User: The surface in question lies on Spo0E family sporulation regulatory protein-aspartic acid phosphatase from Metabacillus: one face of two helices and the loop between them. The binder is a nanobody, a single antibody domain with three variable loops, CDR1 to CDR3. Here are the starting sequences.
Target: MNSSISRYSNEKTELINRISSHKNELIAIGLAKGLNHPLTISQSQKLDKLILQYQKLMGMDHETSDQ
Starting binder: QVQLVESGGGLVQAGGSLRLSCAASESLLNYDLVGWFRQAPGPEREFVATIFTDTGVLYYRNSVKGRFTISRDNAKNTVYLQMNNMKPEDTAVYYCAALRVELGRRTRFKWYWGQGTQVTVSS

This is the structural model for those sequences.
């Protein structure tokens, strides 16, 4: 019980940290290359995937429940 | 309503200095990035100097490194740009900017801009 809860909490914290790191990287790339640059777009898409992963972990993704 | 108000622009001779201030109507920590952009006669605004509000990491446009220094005072909700050894190519309207990255189904950049302050460097 406590081990499973501790592991769940660690996964949440790791995803939050990855989201924050990718957000800052996206901002830096956008400043350097522009918002329309392929690298900026690619990084934005990676961040969107991490957000979706976080939402699924927290049970917040209502779109997937329709199927 | 978020408001950013610039001050400190003006006319300066080449080699001179100016200091810009930007007062925000709310905490700077509400944003992911704060800083300064500029627009000379031409198509686009370019970044000049920025601060990541969570880490304090600073970024400078290469052409201003060593001459310009960005700083902030979180207690006063104010961002500063100290511009030293100014050159004619620094002539532009300088804008205070703040960015909030809105997370959700799609990541969105929400920009907040001041009214701009003219900086003119004469030779």
């Amino acid at each position: 019980m406590n081990s499973s809860i501790s592991r769940y909490s660690n996964e949440k914290t790791e995803l939050i940290n990855r989201i924050s790191s990718h957000k800052n990287e996206l901002i830096a790339i956008g400043l350097a290359k522009g918002l329309n640059h392929p690298l900026t777009i690619s990084q934005s898409q990676k961040l969107d995937k991490l957000i979706l992963q976080y939402q699924k972990l927290m049970g917040m993704d209502h779109e997937t429940s329709d199927q | 309503q978020v408001q950013l108000v610039e001050s400190g622009g003006g006319l300066v001779q080449a080699g001179g200095s100016l200091r810009l201030s930007c007062a925000a109507s709310e905490s700077l920590l509400n944003y992911d990035l704060v800083g300064w952009f500029r627009q000379a006669p031409g198509p686009e605004r370019e970044f000049v100097a920025t601060i990541f509000t969570d880490t304090g990491v600073l970024y400078y446009r290469n052409s201003v490194k060593g001459r310009f220094t960005i700083s902030r005072d979180n207690a006063k909700n104010t961002v500063y740009l100290q511009m030293n050894n100014m050159k004619p190519e620094d002539t532009a309207v300088y804008y205070c900017a703040a960015l909030r990255v809105e997370l959700g189904r799609r990541t969105r950049f929400k920009w907040y801009w001041g009214q701009g302050t003219q900086v003119t460097v004469s030779s």
What does that surface offer?

Model: Mostly grease with a polar rim. On the first helix, target Leu26, Ile27, Ala28 and Leu31 offer nonpolar packing, while Ser20, Lys23 and Asn24 offer hydrogen bonds or charge. Target Leu35 and Asn36 lie in the loop, and Ser44, Leu47, Asp48 and Ile51 on the second helix. Binder residues are numbered straight along the chain, not by an antibody scheme. The structures are computed, and every verdict on binding comes from scoring those predicted interfaces, not from a measurement. The starting binder has no reliably predicted placement, so its contacts can't be read yet.

User: If we introduce Leu99→Glu + Leu103→Thr, should we expect the binder to improve?

Model: No, expect a decline: the variant is predicted to bind worse, so the starting binder stays the current lead. Both positions are in CDR3, and both mutations replace a nonpolar leucine with something polar, charged in the case of Glu99. Neither the lead nor the variant has a dependable pose, so no contact explains the drop. Perhaps this loop prefers nonpolar side chains, but the pair can't show which mutation matters.

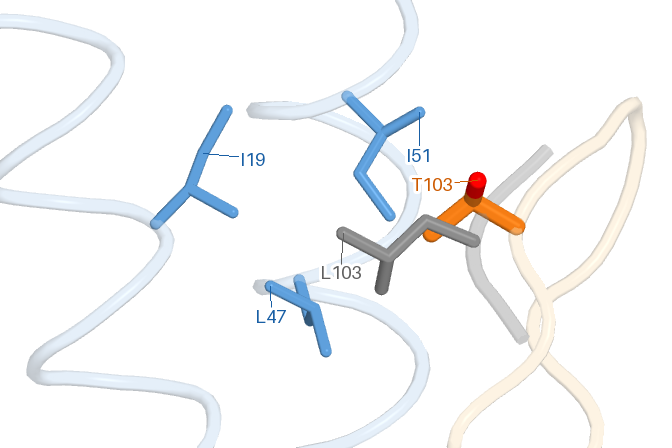
Leu103→Thr in close-up, with the old side chain in gray, the new one in orange and target residues Ile19, Leu47 and Ile51 in blue. Here and below, any dashes link polar atoms that lie close in one sampled model; only those that persist from model to model count as bonds in the text.

User: I'm tempted to drop Leu33→Gly + Thr107→Pro from the panel. Would that mean missing a better binder?

Model: Yes, keep it; it is predicted to bind better, and both mutations carry forward into the current lead. Position 33 is in CDR1 and 107 in CDR3. Pro107 now packs against target Leu26, Leu35 and Ser44, whereas Gly33 makes no lasting contact with the target. A compact, largely nonpolar proline plausibly suits the leucines there. Still, the mutations arrive together, so Gly33 may contribute indirectly.

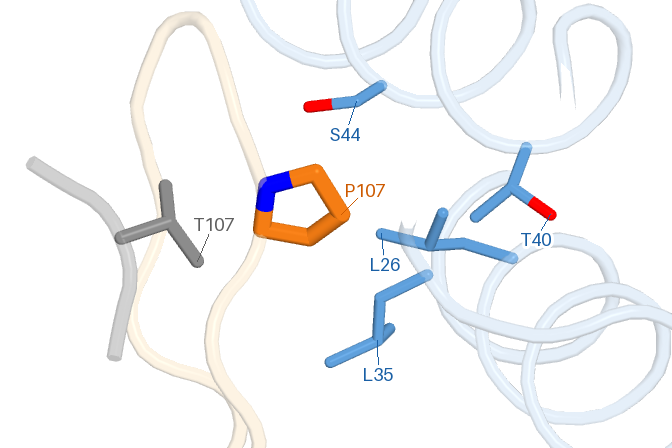
Thr107→Pro, with the old binder laid onto the new pose and target residues Leu26, Leu35, Thr40 and Ser44 drawn.

User: Explain what Leu28→Thr + Leu29→Asp + Arg100→Lys does to the binding of the binder.

Model: It is predicted to enhance binding, and all three mutations join the current lead. Positions 28 and 29 are in CDR1, where nonpolar leucines give way to polar Thr28 and charged Asp29; Lys100, in CDR3, keeps arginine's positive charge. None of these residues holds a lasting contact with the target, before or after. The contacts therefore leave the gain unexplained, and it can't be assigned to any one mutation.

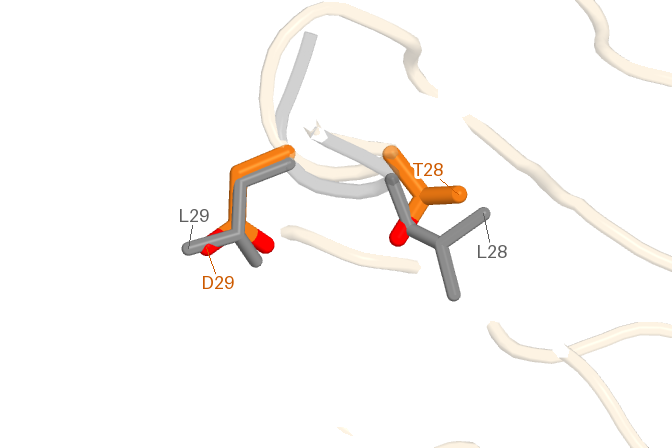
Leu28→Thr and Leu29→Asp in close-up, with no target residue close enough to be drawn.

User: True or false: relative to the current lead, Thr55→Gly + Val101→Tyr + Pro107→His would favor binding to the target.

Model: False; it is predicted to disfavor binding, by a large margin, so the lead is unchanged. In the lead, Thr55 in CDR2 packs on target Ser20 and Asn24 and hydrogen-bonds to Asn24. In CDR3, Val101 packs on target Ile27 and Pro107 on Ser44. The variant has no trustworthy pose, so none of those contacts can be counted on. Glycine has no side chain to replace threonine's contacts, which may be part of the loss, but the three mutations can't be separated.

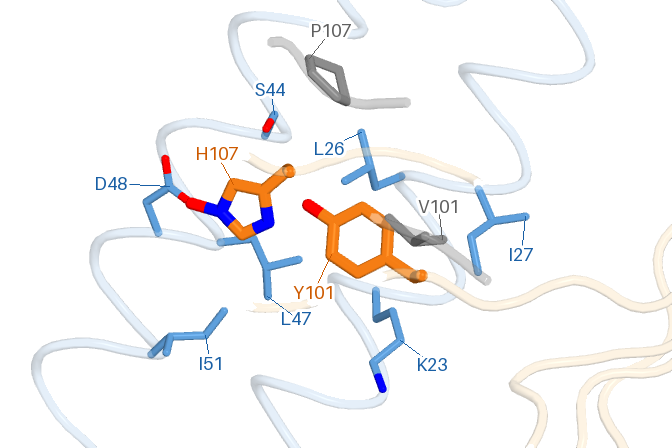
Val101→Tyr and Pro107→His beside target residues Lys23, Leu26, Ile27, Ser44, Leu47, Asp48 and Ile51.

User: Does Val34→Ile + Thr55→Asn + Pro107→Arg weaken the interaction between the binder and the target?

Model: Yes, it is predicted to weaken the interaction severely, and the lead stays put. Val34, in CDR1, has no lasting target contact to lose. Thr55 again stands to lose its packing on target Ser20 and Asn24 and its hydrogen bond to Asn24, and Pro107 its packing on Ser44. The variant's placement is too uncertain to show what replaces them. Asparagine can also hydrogen-bond, so polarity alone doesn't explain the result; the long, charged Arg107 is a plausible contributor, though not an isolated one.

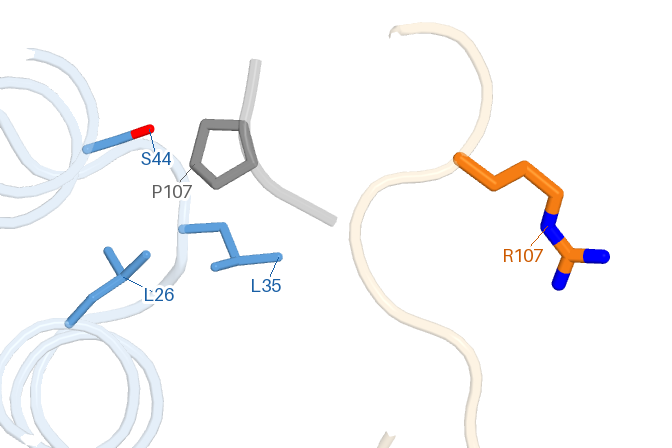
Pro107→Arg, with the variant laid onto the earlier design's pose and target residues Leu26, Leu35 and Ser44 drawn.

User: If we introduce Asp54→Tyr + Val57→Ile, should we expect the binder to improve?

Model: No, expect a steep predicted decline; the lead is kept. Both positions are in CDR2. Asp54 hydrogen-bonds to target Ser20 and Asn24 and packs on Ser20, while Val57 only grazes Asn24. With both changed, no pose is convincing. The likelier cost is at 54, where a small charged side chain becomes a large aromatic one, but this pair doesn't prove it.

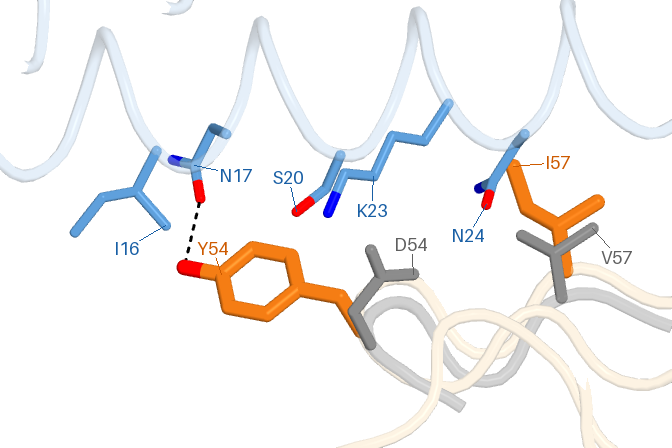
Asp54→Tyr and Val57→Ile near target residues Ile16, Asn17, Ser20, Lys23 and Asn24.

User: I'm tempted to drop Trp111→Phe from the panel. Would that mean missing a better binder?

Model: Yes, keep it; it is predicted to bind better, and Phe111 enters the current lead. Trp111, in CDR3, packs on target Leu31, and Phe111 makes only marginal contact with it. The gains appear at neighboring binder residues: Tyr59 hydrogen-bonds to the backbone of target Ala28 in place of packing on Leu31, Pro107 adds packing on Leu35, and Phe109 packs on Leu31. A smaller aromatic ring may let those neighbors settle better. This is a single mutation, so the predicted gain belongs to it.

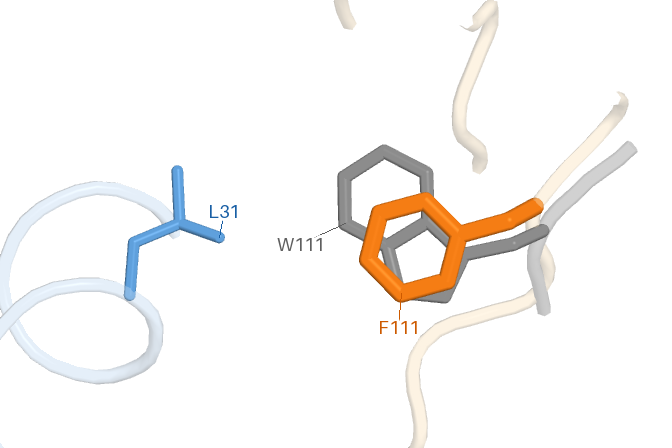
Trp111→Phe in close-up beside target residue Leu31.

User: Explain what Thr55→Val + Pro107→Phe does to the binding of the binder.

Model: It is predicted to impair binding badly, so neither mutation is kept. In the lead, Thr55 packs on and hydrogen-bonds to target Asn24, and Pro107 packs on Leu26, Leu35 and Ser44. The variant gives no dependable pose. Valine is close to threonine in size but can't hydrogen-bond through its side chain. Phe107 is nonpolar, so grease alone evidently doesn't secure that spot; its bulk may be a problem, as it may be for histidine and arginine. The two effects remain entangled.

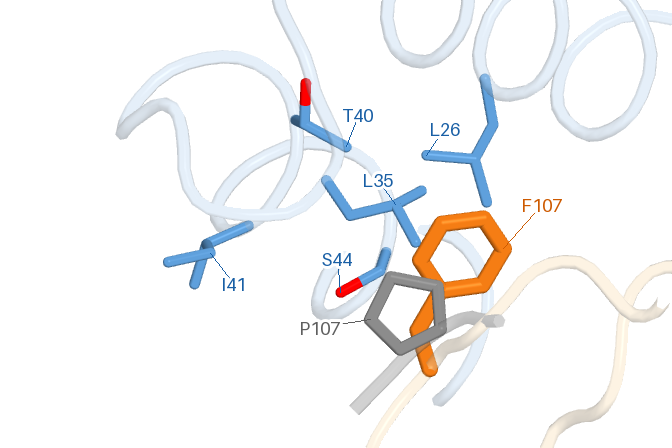
Pro107→Phe with target residues Leu26, Leu35, Thr40, Ile41 and Ser44 drawn.

User: True or false: relative to the current lead, Tyr59→His + Leu99→Lys would favor binding to the target.

Model: False; it is predicted to disfavor binding strongly, and the lead stands. Tyr59, in CDR2, packs on target Ala28 and hydrogen-bonds to its backbone. Leu99, in CDR3, packs on Ile27. No reliable pose survives the double change. Lysine would put a charge where leucine meets a nonpolar residue, a plausible penalty, but the share due to His59 is unknown.

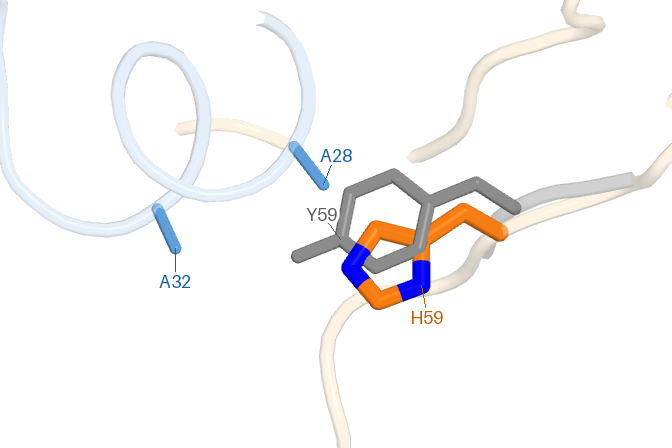
Tyr59→His in close-up with target residues Ala28 and Ala32.

User: Does Asp32→Glu + Val57→Ile + Val101→Gly weaken the interaction between the binder and the target?

Model: Yes, a large weakening is predicted, and the lead doesn't change. Asp32, in CDR1, packs on target Lys23 and forms a salt bridge with it. Val101 packs on Lys23 and Ile27, and Val57 barely reaches Asn24. The variant's pose can't be trusted. Glutamate keeps the negative charge, so charge loss isn't the explanation; glycine's missing side chain at 101 is a reasonable suspect, but only a suspect.

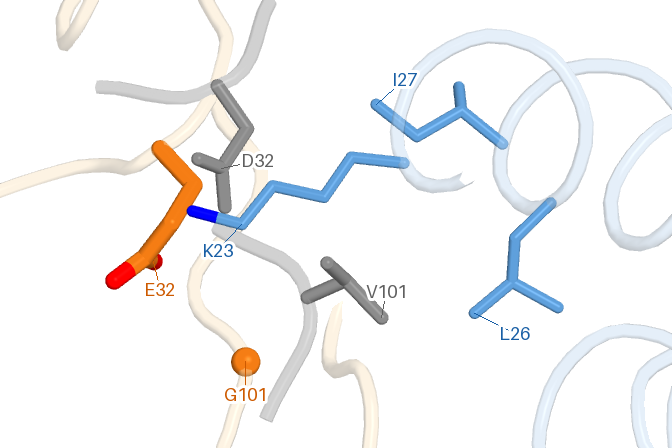
Val101→Gly and Asp32→Glu near target residues Lys23, Leu26 and Ile27.

User: If we introduce Phe52→Leu + Asp54→Phe + Leu103→Met, should we expect the binder to improve?

Model: No, expect a large predicted decline, with the lead retained. In CDR2, Phe52 packs on target Asn24 and Ile27, and Asp54 hydrogen-bonds to Ser20 and Asn24. In CDR3, Leu103 packs on Leu47. The variant again lacks a credible pose. Methionine is still nonpolar, so the CDR2 mutations look more suspect: one removes an aromatic ring, the other a charge. This combination can't divide the blame.

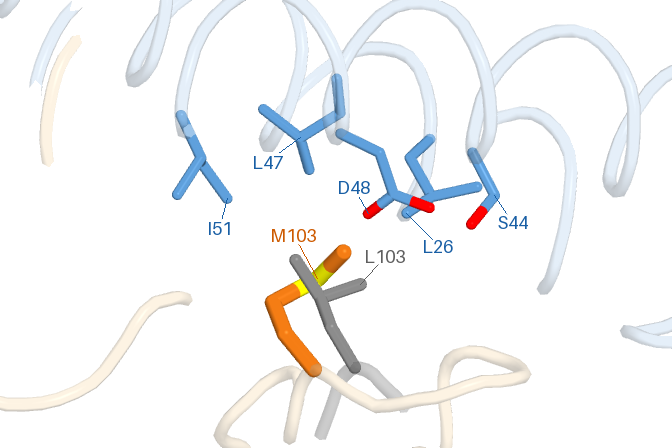
Leu103→Met with target residues Leu26, Ser44, Leu47, Asp48 and Ile51 drawn.

User: I'm tempted to drop Asp54→Phe from the panel. Would that mean missing a better binder?

Model: No, drop it; binding is predicted to decline sharply, and Asp54 stays in the lead. Here the mutation stands alone, and the pose is readable. Phe54 packs on target Ile16 and Ser20, but the hydrogen bonds from Asp54 to Ser20 and Asn24 are gone. The likely reason is that a nonpolar ring can't replace those polar interactions, even though it finds new packing.

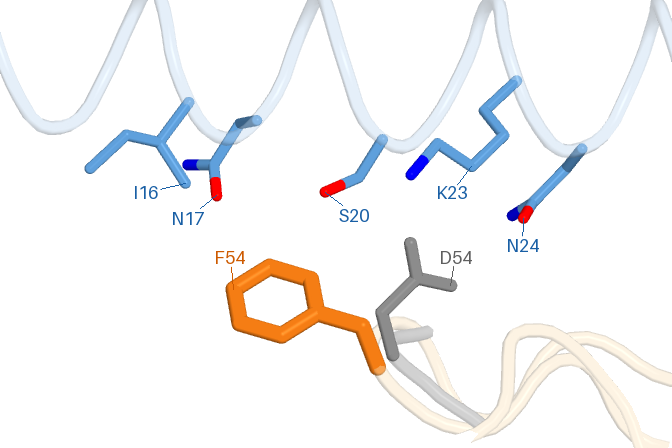
Asp54→Phe near target residues Ile16, Asn17, Ser20, Lys23 and Asn24.

User: Explain what Leu103→Glu does to the binding of the binder.

Model: It is predicted to leave binding essentially unchanged, so the lead keeps Leu103. Leucine packs on target Leu47; Glu103 packs on Leu47 and Ile51, and the backbone of binder Gly104 gains a hydrogen bond to Ser44. Against that, Glu103 lies close to target Asp48, which is also negative. Repulsion between them may offset the added contacts.

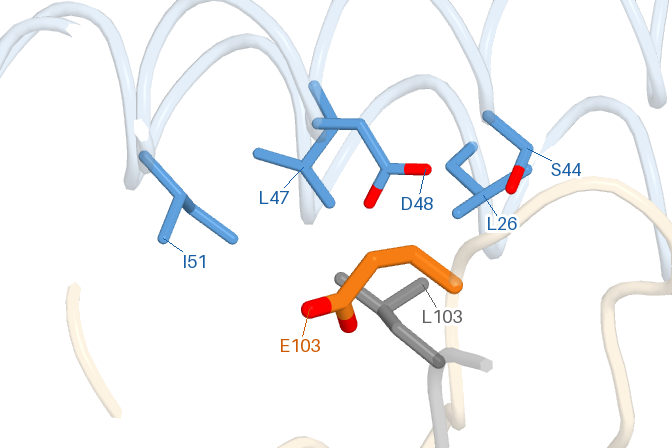
Leu103→Glu beside target residues Leu26, Ser44, Leu47, Asp48 and Ile51.

User: True or false: relative to the current lead, Phe52→Tyr would favor binding to the target.

Model: False; it is predicted to disfavor binding by a wide margin, and Phe52 remains. Tyr52 still packs on target Asn24 and Ile27, adds packing on Lys23, and hydrogen-bonds to both the side chain and backbone of Ser20. Binder Thr50 also gains packing on Leu31. Meanwhile, Asp54 loses its packing on Ser20 and its hydrogen bond to Asn24, and Thr55 loses its own bond to Asn24. The added hydroxyl may disrupt its neighbors' polar contacts, at a cost greater than its gains.

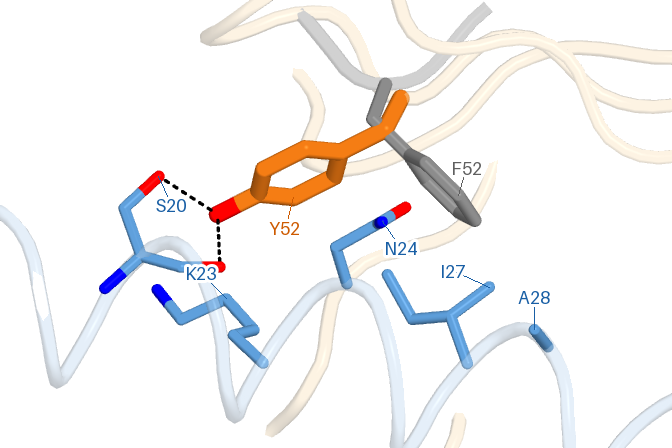
Phe52→Tyr with target residues Ser20, Lys23, Asn24, Ile27 and Ala28 drawn.

User: Does Thr50→Met + Asp54→Thr + Phe109→Ile weaken the interaction between the binder and the target?

Model: Yes, it is predicted to weaken it greatly; the lead is unaltered. Met50, in CDR2, gains packing on target Leu31, and binder Leu103 gains packing on Ile51. But Thr54 barely meets Ser20 and Asn24, without Asp54's hydrogen bonds. In CDR3, Ile109 keeps packing on Ile27 and Leu35 but loses Gly30 and Leu31, and Tyr59 loses its hydrogen bond to the Ala28 backbone. Losing the charge at 54 probably hurts, though the shares of the three mutations are unresolved.

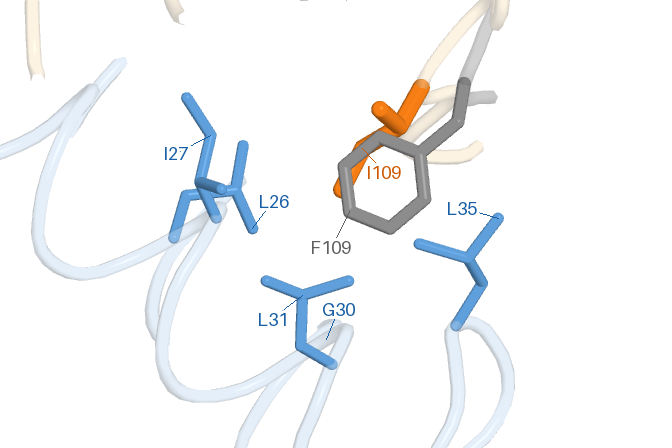
Phe109→Ile near target residues Leu26, Ile27, Gly30, Leu31 and Leu35.

User: If we introduce Leu103→Ile + Arg106→Gln, should we expect the binder to improve?

Model: No, expect no meaningful change in predicted binding; neither mutation is carried forward. Ile103 packs on target Leu47 just as leucine does. Arg106, also in CDR3, hydrogen-bonds to Asn36; Gln106 keeps that bond and adds one to the backbone of Leu35. The Gly104 backbone also gains a hydrogen bond to Ser44. The likely reason for the near tie is that both replacements preserve the basic chemistry, nonpolar at 103 and polar at 106.

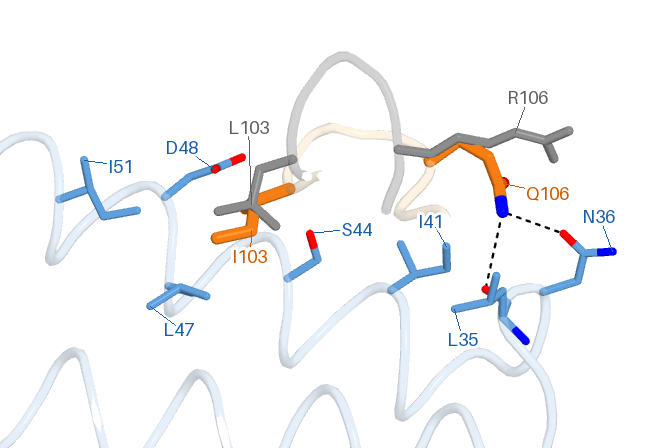
Leu103→Ile and Arg106→Gln with target residues Leu35, Asn36, Ile41, Ser44, Leu47, Asp48 and Ile51 drawn.

User: Which design is the overall best, and how does it compare with the start?

Model: It is the lead carrying Leu28→Thr, Leu29→Asp, Leu33→Gly, Arg100→Lys, Thr107→Pro and Trp111→Phe. It is predicted to bind far better than the starting binder, with moderate confidence in the modelled interface. Whether it binds in reality is unknown.
Final binder: QVQLVESGGGLVQAGGSLRLSCAASESTDNYDGVGWFRQAPGPEREFVATIFTDTGVLYYRNSVKGRFTISRDNAKNTVYLQMNNMKPEDTAVYYCAALKVELGRRPRFKFYWGQGTQVTVSS

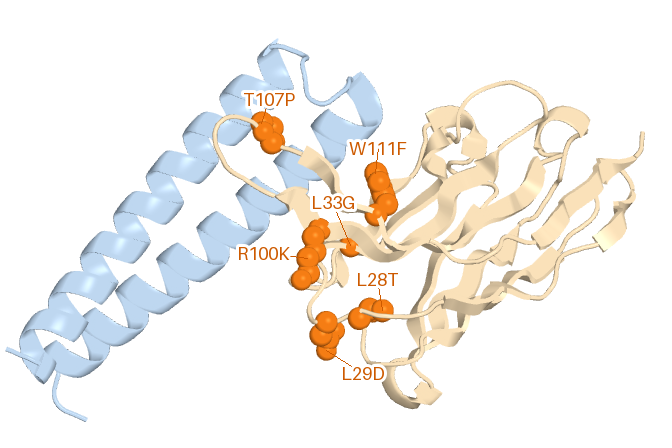
The whole final complex, with the target in pale blue, the binder in pale orange and the side chains that differ from the start as orange spheres.

User: What does this target want from a binder?

Model: The predictions favor a nonpolar center with well-placed polar contacts around it. In CDR2, keep Phe52 against target Asn24 and Ile27, and Asp54 for Ser20 and Asn24. The single mutations to Tyr52 and Phe54 are both predicted to be very costly, so avoid an added hydroxyl at 52 and a nonpolar ring at 54. Thr55 and Tyr59 also look worth keeping, for Asn24 and the Ala28 backbone, but their replacements were only judged in combinations.

In CDR1, Asp32 pairs with target Lys23; whether glutamate could serve is unresolved. In CDR3, the predictions favor nonpolar Leu99 and Val101 near Ile27, compact Pro107 by Leu26, Leu35 and Ser44, and aromatic Phe109 along Ile27, Gly30, Leu31 and Leu35. Charge at 99 and larger side chains at 107 appear only in losing combinations, so caution is sensible but not proof. Phe111 is favored over Trp111 on its own evidence. Framework Phe37 and Phe47 add packing on Leu31, untested by mutation.

Positions 103 and 106 seem more forgiving: Glu103 alone, or Ile103 with Gln106, roughly matches the lead. Near target Asp48, though, a negative charge offers no predicted advantage. The broader lesson is that new contacts don't guarantee a better prediction: Tyr52 and Phe54 both gain some, yet lose polar contacts that seem to matter more.